# Fitting a nanobody to an Oleaceae helical protein

An arginine stands out on one helix of this target, its long, positively charged side chain lying close to a patch of leucines and alanines. The target is a bifunctional inhibitor/plant lipid transfer protein/seed storage helical domain-containing protein from the olive family, Oleaceae, possibly just one domain of it. The binder is a 123-residue nanobody.

Target sequence: MSQVFVGNPGEAIACNQVHSSLRPCLEYLHGKGGSPPAACCKCNGLNILSKMINQSKRQEKQTFCKCIKTAASRAKFKANKSGQLPGKCGVKIAVPISPTIDCRK

Starting nanobody: QVQLQESGGGLVQAGSSLRLACAATGSTSDILNMGWYRQAPGKQRGMVAIIISKRFKDYADSVKGRFTISRDNAKNTVYLQMNSLKPEDTATYYCHARRFSGDLDDPDDDEYWGQGTQVTVSS

Predicted complex (target, then binder):
């Protein structure tokens, strides 16, 4: 069941951007292909997400982390692919892309 | 469907300013990401500036300090203020918008492009 989250506007923006940036990566994250497609890495994909996360403050990083954890779990990302994705795209991201990360730290 | 209409392009002298506008119409309630891209002849289309909601802005290195993106959410309109224009800024400028569907595996296309507006900067 989808819920419209009407609380903190920053959480809605963070989760929407996580979904938008990772959507082009889904085939790779599910195991297809050896490399993520260009749309996954560039433009409105991981490049933008990484910049937003890396520039954000600690509370905002935790929000991104929760959004990423939920997306990775619900969409069933393969752990090896999600772990390799930032390196394959040539970006560094302050929050791991993983269904099992601890966002409290 | 979302339609994007650019305006404000033209021919100007180097050092001049222009302000581009892009109005989004149609089913715009979930449009959070908007931006400007440009393409000069013989080059690939490249990002100039993006704005996500009102808070996050990013720019190509070549335009930082000269261009400013802004957004009027009530009008679903994004602007690009272009100051200190150089001949190298000559290009067709395209408005871009992205819908958030909330569902990662939604098959609908959530990107929209305008038809482009020409900016020509003479030396």
């Amino acid at each position: 069941m989808s819920q419209v989250f009407v609380g903190n506007p920053g959480e809605a923006i963070a989760c929407n951007q996580v979904h938008s940036s990772l959507r082009p990566c889904l085939e790779y994250l599910h195991g297809k292909g050896g490399s993520p497609p260009a749309a996954c890495c560039k433009c409105n994909g991981l490049n933008i997400l990484s910049k937003m996360i890396n520039q954000s403050k600690r509370q905002e990083k935790q929000t991104f982390c929760k959004c990423i954890k939920t997306a990775a779990s619900r969409a069933k990302f393969k752990a090896n692919k999600s772990g390799q994705l930032p390196g394959k795209c040539g970006v560094k991201i302050a929050v791991p892309i993983s269904p099992t990360i601890d966002c409290r730290k | 469907q979302v339609q994007l209409q650019e305006s404000g392009g033209g021919l100007v002298q180097a050092g001049s300013s222009l302000r581009l506008a892009c109005a989004a119409t149609g089913s715009t309630s979930d449009i959070l990401n908007m931006g400007w891209y440009r393409q000069a002849p013989g080059k690939q289309r490249g990002m100039v500036a993006i704005i996500i909601s009102k808070r996050f802005k990013d720019y190509a290195d070549s335009v930082k300090g000269r261009f400013t993106i802004s957004r009027d959410n009530a009008k679903n309109t994004v602007y690009l203020q272009m100051n200190s224009l150089k001949p190298e800024d000559t290009a067709t400028y395209y408005c871009h918008a992205r819908r958030f569907s909330g569902d990662l595996d939604d098959p609908d296309d959530d990107e929209y492009w305008g038809q482009g507006t020409q900016v020509t900067v003479s030396s």

Numbering runs sequentially along each chain, without an antibody scheme. However plausible they look, all structures and binding effects here were computed rather than measured.

The arginine is the target's Arg23, and in the starting model the nanobody's CDR3 loop lay against it. CDR1 touched the target's Asn16 and Gln17, while CDR2 covered its Ile48, Lys51 and Met52. A script chose the substitutions, all on the nanobody, and each variant was built from and compared with the running best.

## 1. I52R and G102T

The predicted effect of I52R with G102T was negative. Ile52 in CDR2 had packed against the target's Met52, and Gly102 in CDR3 had grazed its His19. The variant could not be placed reliably, but a charged arginine may be a poor partner for that greasy methionine.

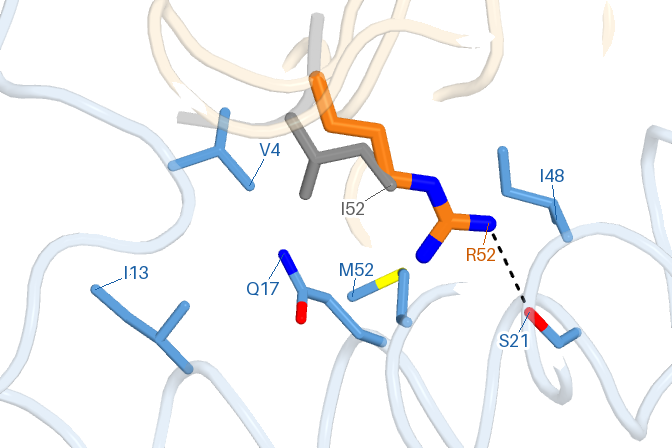
I52R near the target's Ile48 and Met52, with the old side chain gray, the new one orange and target residues blue. The close-ups each come from a single predicted structure, whose polar contacts are dashed; the discussion ignores those that don't recur across predictions.

## 2. L32N, N33R, D58S and F100W

The calculation disfavored L32N, N33R, D58S and F100W together. Leu32 and Phe100 had rested on the target's Asn16, Asn33 had hydrogen-bonded to its Gln17, and Asp58 had formed a salt bridge with its Lys51. No dependable structure emerged, though serine cannot supply that bridge's negative charge.

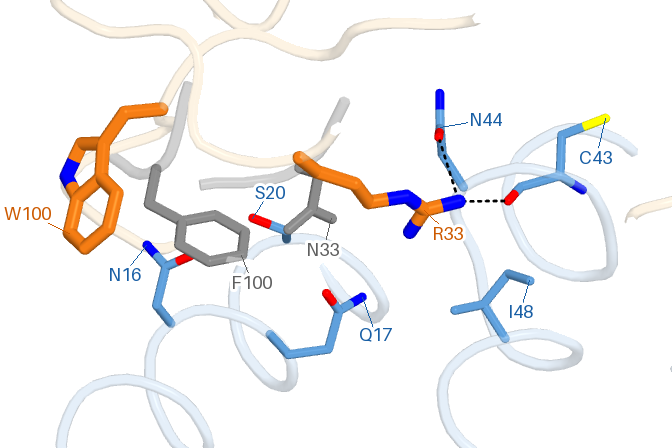
F100W and N33R beside the target's Asn16, Gln17 and Asn44.

## 3. S53P and D110P

S53P with D110P had a neutral predicted effect and was not kept. Ser53 in CDR2 had touched the target's Ile13, while Asp110 in CDR3 had no regular partner. With the variant's placement uncertain, this says little about proline at either position.

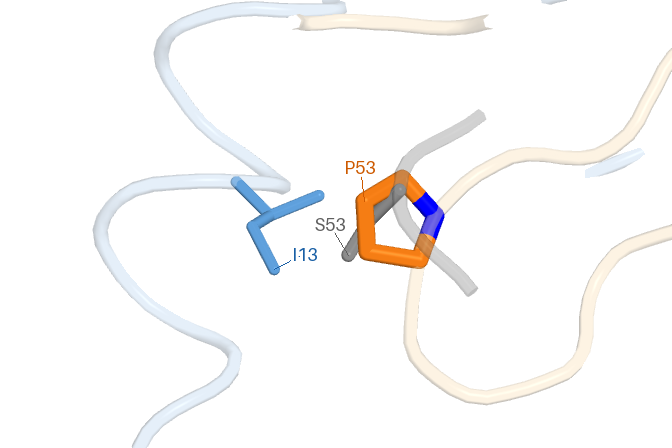
S53P next to the target's Ile13.

## 4. N33K, F56Y, D58H and D108G

N33K, F56Y, D58H and D108G had a negative predicted effect. Phe56 in CDR2 had lain against the target's Lys51 and Met52, whereas Asp108 only brushed its Arg23. The new arrangement was unresolved. Losing Asp58's charge or disturbing Asn33's hydrogen bond may have contributed.

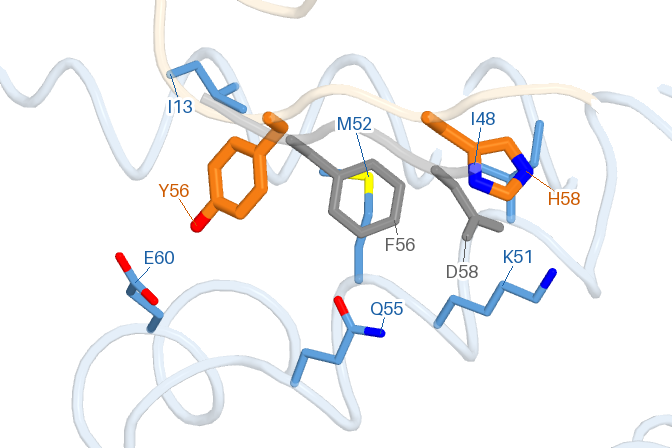
F56Y and D58H by the target's Ile48, Lys51 and Met52.

## 5. R55T and F56S

The CDR2 pair R55T and F56S was disfavored by the calculation. It removed both the arginine that bridged to the target's Glu60 and the ring covering its Lys51 and Met52. No trustworthy model resulted, but serine would plausibly leave that surface poorly covered.

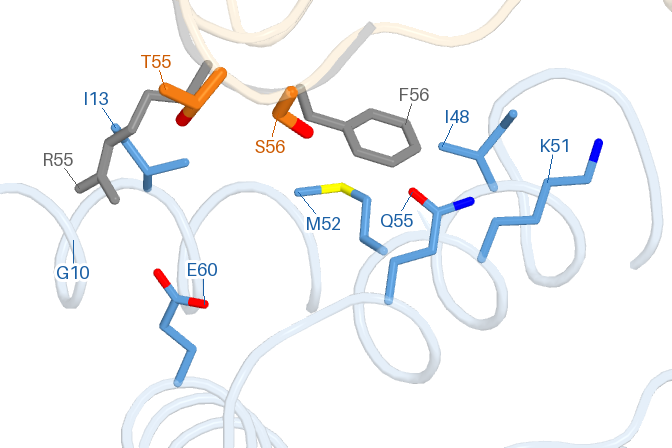
F56S and R55T, laid onto the earlier pose, near the target's Lys51, Met52 and Glu60.

## 6. L104Q and P107I

For L104Q with P107I, the predicted effect was negative. Pro107 had hardly reached the target's Arg23, but Leu104 had nestled among its His19, Leu22, Arg23, Leu26, Ala71 and Phe77. Although the variant's position was unclear, glutamine's polar amide probably suits this largely hydrophobic pocket badly.

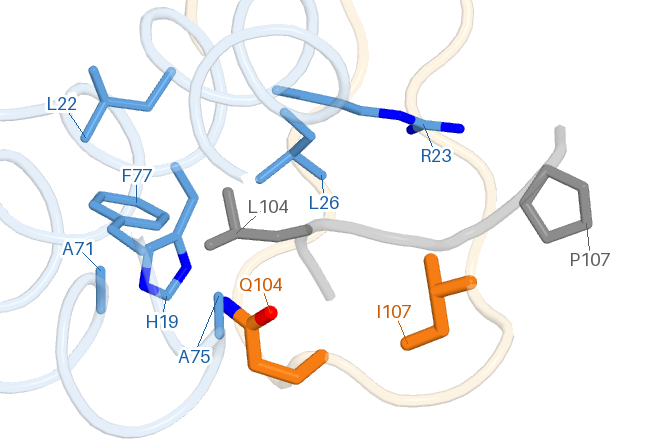
L104Q and P107I, laid onto the earlier pose, by the target's Leu22, Arg23 and Leu26.

## 7. S101G and L104I

The calculation favored S101G with L104I, making this the running best. Ile104 occupied the same pocket, touching the target's Ala75 in place of Phe77, and Gly101 skimmed its Arg23 as serine had. The nanobody's Asp103 gained a salt bridge to the target's Arg74, while Arg98 lost its hold on the target's Ser20 and Asn44. A flexible glycine and a differently branched hydrocarbon may together have reseated the loop.

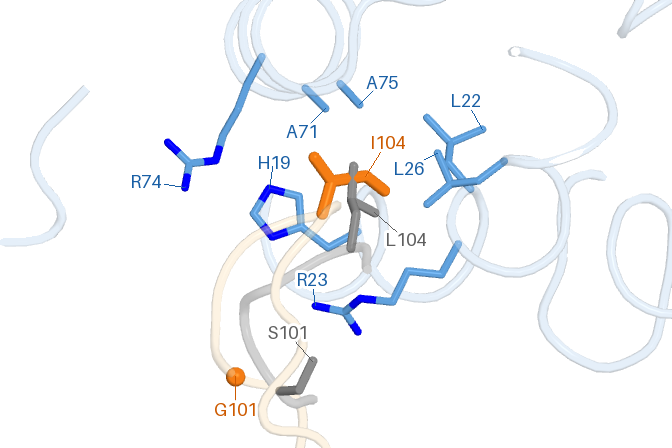
L104I and S101G with the target's His19, Leu22, Arg23, Leu26 and Ala75.

## 8. F56W, D58E, I104Q and D105Q

F56W, D58E, I104Q and D105Q had a strongly negative predicted effect, and the complex could not be modelled with confidence. Glutamine again replaced the pocket's hydrocarbon, and Asp105 lost the charge that had paired with the target's Arg74. Larger side chains at 56 and 58 may also have crowded the target's Ile48 and Lys51.

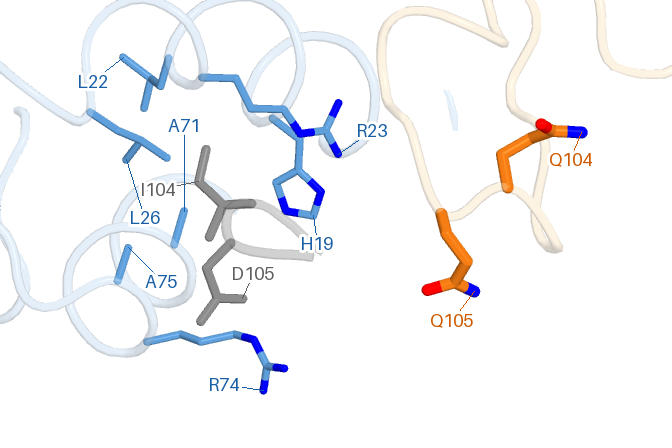
I104Q and D105Q, laid onto the earlier pose, by the target's Leu22, Leu26 and Arg74.

## 9. R98K and P107G

R98K and P107G, both in CDR3, had a positive predicted effect and were carried forward. Where Arg98 had only grazed the target's Ser20 and Asn44, lysine hydrogen-bonded to the first and packed against the second. Gly107 traded proline's packing on the target's Arg23 for a backbone hydrogen bond, and the nanobody's Gly102 gained one too. Added polar contacts may explain the gain, although Asn33 lost its bond to the target's Gln17.

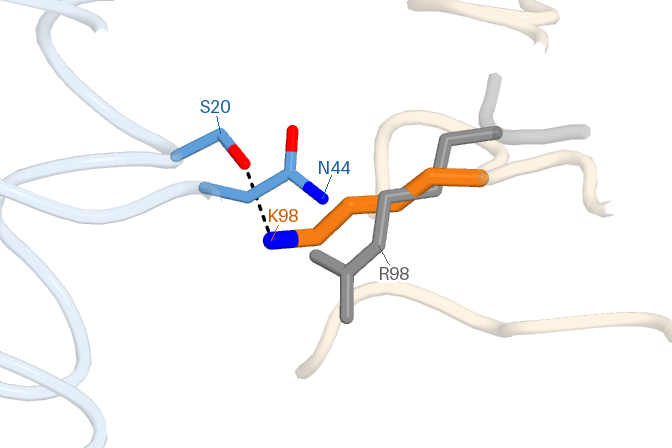
R98K with the target's Ser20 and Asn44.

## 10. F100L and D109H

The calculation strongly disfavored F100L with D109H. Leu100 kept contact with the target's Asn16 but lost its His19. Asp109 in CDR3 had hydrogen-bonded to the target's Ser20 and formed a salt bridge with its Arg23, and histidine did neither. Losing that charge pair is a plausible cause, though the substitutions were not separated.

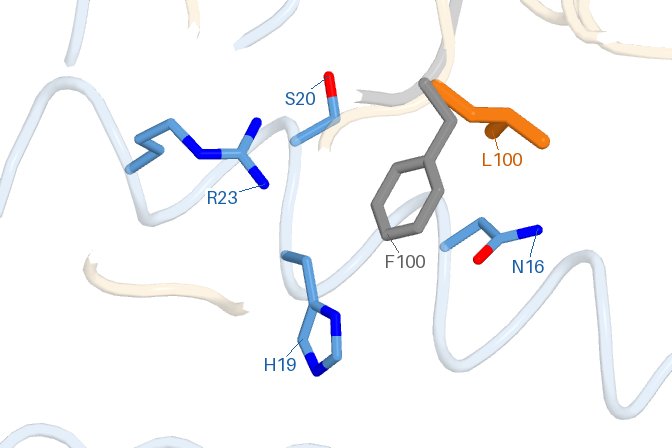
F100L near the target's Asn16, His19, Ser20 and Arg23.

## 11. F56T and F100S

With F56T and F100S, the predicted effect was negative. Thr56 kept the target's Ile48 and Met52 and hydrogen-bonded to its Gln55, but no longer covered Lys51. Ser100 touched the target's Asn16 without reaching His19. The new contacts apparently did not repay replacing both rings with small polar groups.

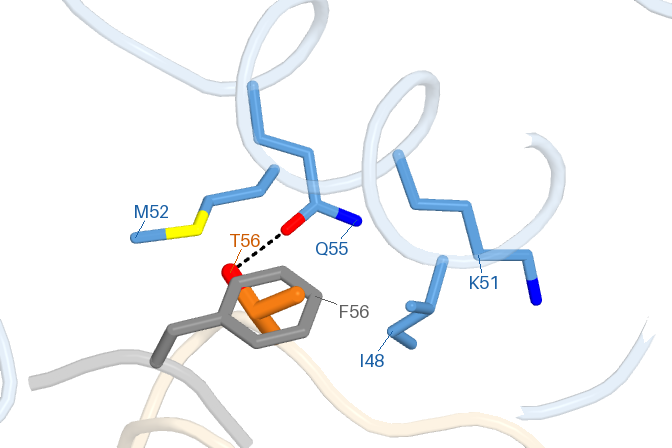
F56T among the target's Ile48, Lys51, Met52 and Gln55.

## 12. N33L and I104R

N33L with I104R was heavily disfavored by the calculation. Asn33 had by now been hydrogen-bonding to the target's Asn44, which leucine's side chain cannot do. No reliable placement was found, but Arg104 would bring positive charge into the hydrophobic pocket beside the target's own Arg23, a likely mismatch.

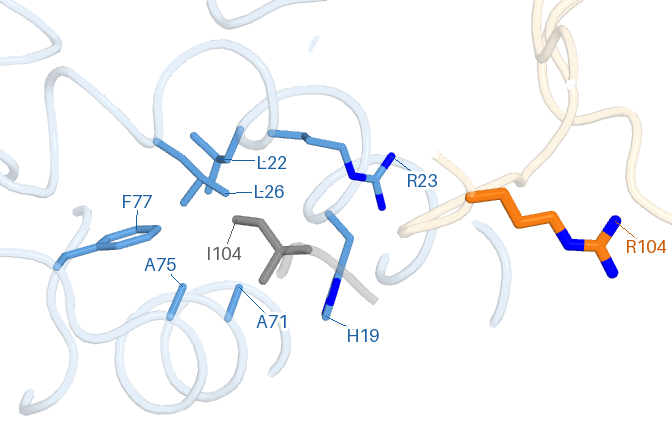
I104R, laid onto the earlier pose, among the target's Leu22, Arg23, Leu26 and Phe77.

## 13. L32A, I52D, R55G and D109E

The predicted effect of L32A, I52D, R55G and D109E was strongly negative. Leu32 had packed on the target's Asn16 and Gln17, while Arg55 no longer had a steady partner. The structure remained uncertain. Asp52 would put charge against the target's Met52, and the longer Glu109 might miss aspartate's bonds to Ser20 and Arg23.

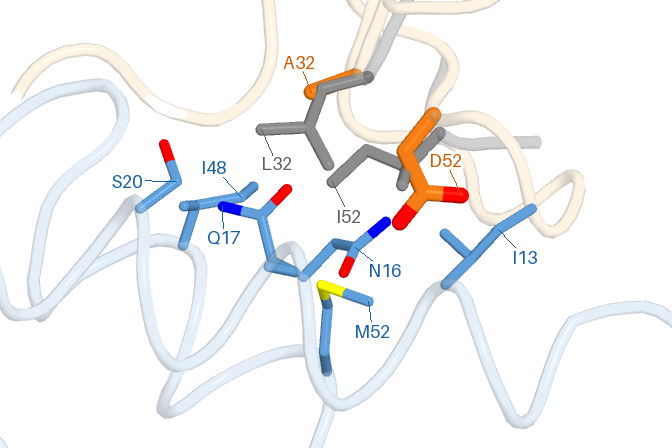
I52D and L32A, laid onto the earlier pose, near the target's Asn16, Gln17 and Met52.

## 14. D58Q, I104T, D106T and G107E

The calculation came out strongly against D58Q, I104T, D106T and G107E, without settling on a structure. Asp106 had only brushed the target's Arg74, and Gly107's backbone had bonded to its Arg23. Gln58 lacks the charge to pair with the target's Lys51, and the smaller, more polar Thr104 would probably underfill the pocket.

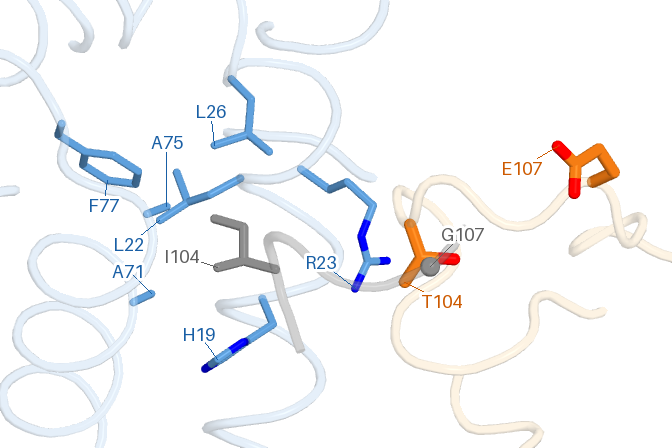
I104T and G107E, laid onto the earlier pose, by the target's Leu22, Arg23 and Leu26.

## 15. R55K and D105G

R55K with D105G left predicted binding essentially unchanged, so the running best stood. Lys55 glanced off the target's Phe5 and Val6, where arginine had made no steady contact. Gly105 gave up the salt bridge to the target's Arg74, suggesting that this particular bridge was dispensable.

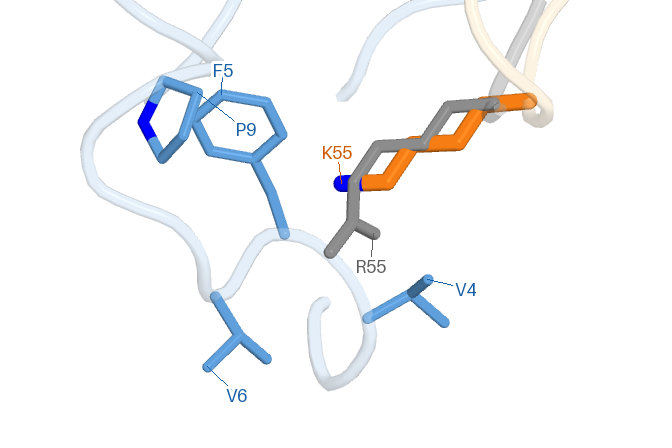
R55K near the target's Phe5 and Val6.

## 16. D108E and D109S

D108E with D109S had a large negative predicted effect. Glu108 skimmed the target's Arg23 just as aspartate had, but Ser109 lost the bonds to both Ser20 and Arg23. The nanobody's Leu32 and Asp103 also lost packing contacts. Together with variant 10, this points to Asp109 as a likely anchor.

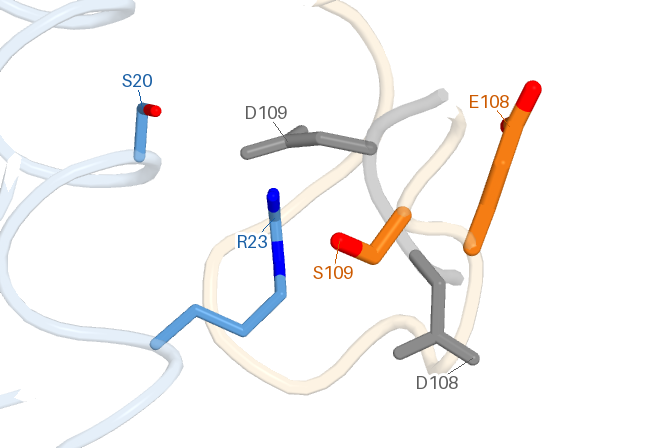
D109S and D108E beside the target's Ser20 and Arg23.

## 17. N33I and S53M

The calculation was indifferent to N33I with S53M, and neither was kept. Ile33 exchanged a hydrogen bond to the target's Asn44 for packing on its Gln17 and Ile48. Met53 reached beyond the target's Ile13 to Ala14, Gln17, Met52 and Phe64. Meanwhile, the nanobody's Phe56 shifted off Ile48 and Lys51, so gains and losses may have cancelled.

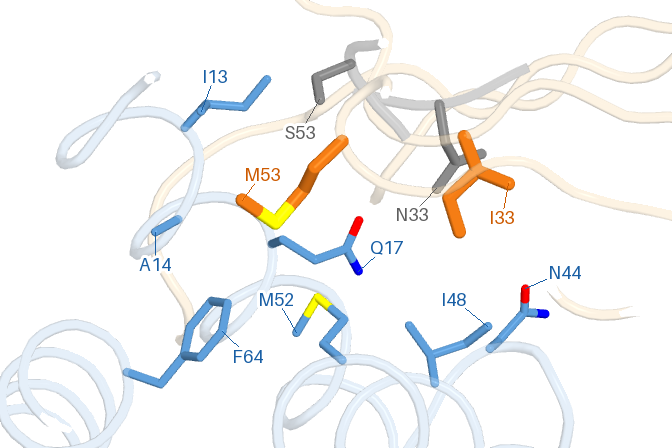
S53M and N33I among the target's Ile13, Gln17, Ile48, Met52 and Phe64.

## 18. L32N, I52V, F100P and D105L

L32N, I52V, F100P and D105L were favored by the calculation and became the running best. Val52 touched the target's Ile48 as well as Met52. Pro100 lay on its Asn16, Gln17 and Ser20, leaving His19, while Leu105 swapped the Arg74 salt bridge for packing on Arg74 and Ala75. Asn32 made only faint contact. Better nonpolar fit may have outweighed the losses, but no single substitution can be credited.

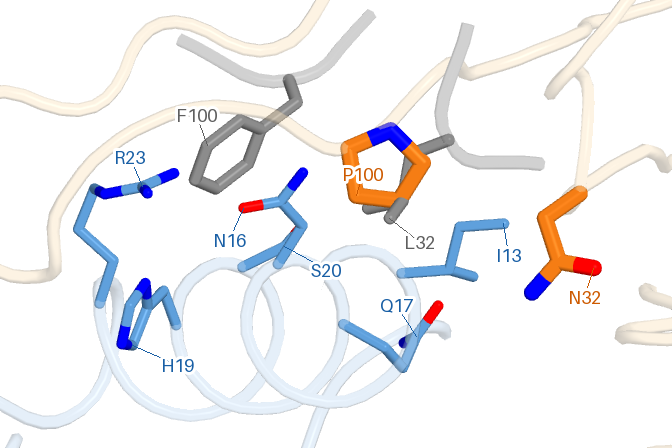
F100P and L32N by the target's Ile13, Asn16, Gln17 and Ser20.

## 19. K57T and D106S

K57T with D106S made no clear difference to the prediction and was not adopted. Thr57 in CDR2 kept the hydrogen bond to the target's Lys51, which runs through the backbone. Ser106 lost the salt bridge that Asp106 now made with the target's Arg74, perhaps tolerably because the nanobody's Asp103 also paired with it.

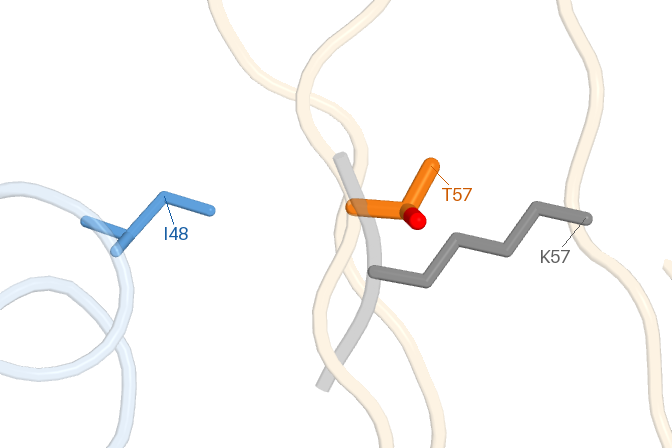
K57T near the target's Ile48.

## What this target wants

The best design overall was variant 18, carrying L32N, I52V, R98K, F100P, S101G, L104I, D105L and P107G. The calculation favored it strongly over the start, with moderate confidence in its interface.

Final nanobody: QVQLQESGGGLVQAGSSLRLACAATGSTSDINNMGWYRQAPGKQRGMVAIIVSKRFKDYADSVKGRFTISRDNAKNTVYLQMNSLKPEDTATYYCHAKRPGGDILDGDDDEYWGQGTQVTVSS

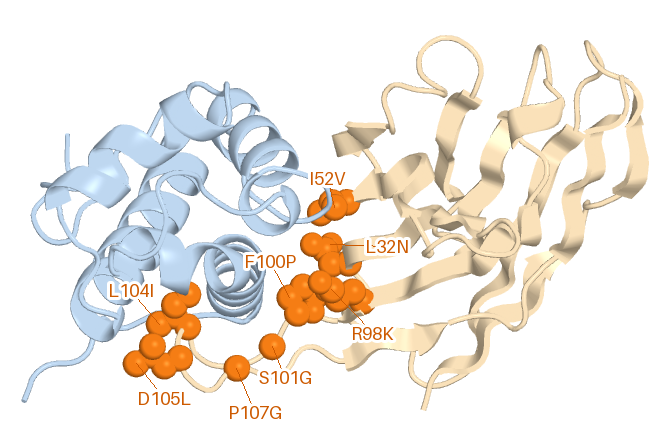
The final complex, with the target pale blue, the nanobody pale orange and side chains that differ from the start as orange spheres.

Every variant combined substitutions, so lessons about single positions are inferences. In CDR3, the predictions favor a branched hydrocarbon at 104, in the pocket by the target's Leu22, Leu26 and Ala71, and aspartate at 109, facing its Ser20 and Arg23. Proline at 100, glycines at 101 and 107, and lysine at 98 accompanied predicted gains. By the target's Arg74, Asp103 supplies negative charge, while 105 and 106 seem more tolerant.

In CDR2, the predictions favor isoleucine or valine at 52 and phenylalanine at 56 over the target's Ile48 and Met52, with aspartate at 58 pairing with its Lys51. They argue against polar or charged side chains at 104, charge at 52, and replacing Phe56, Asp58 or Asp109, even with close chemical relatives.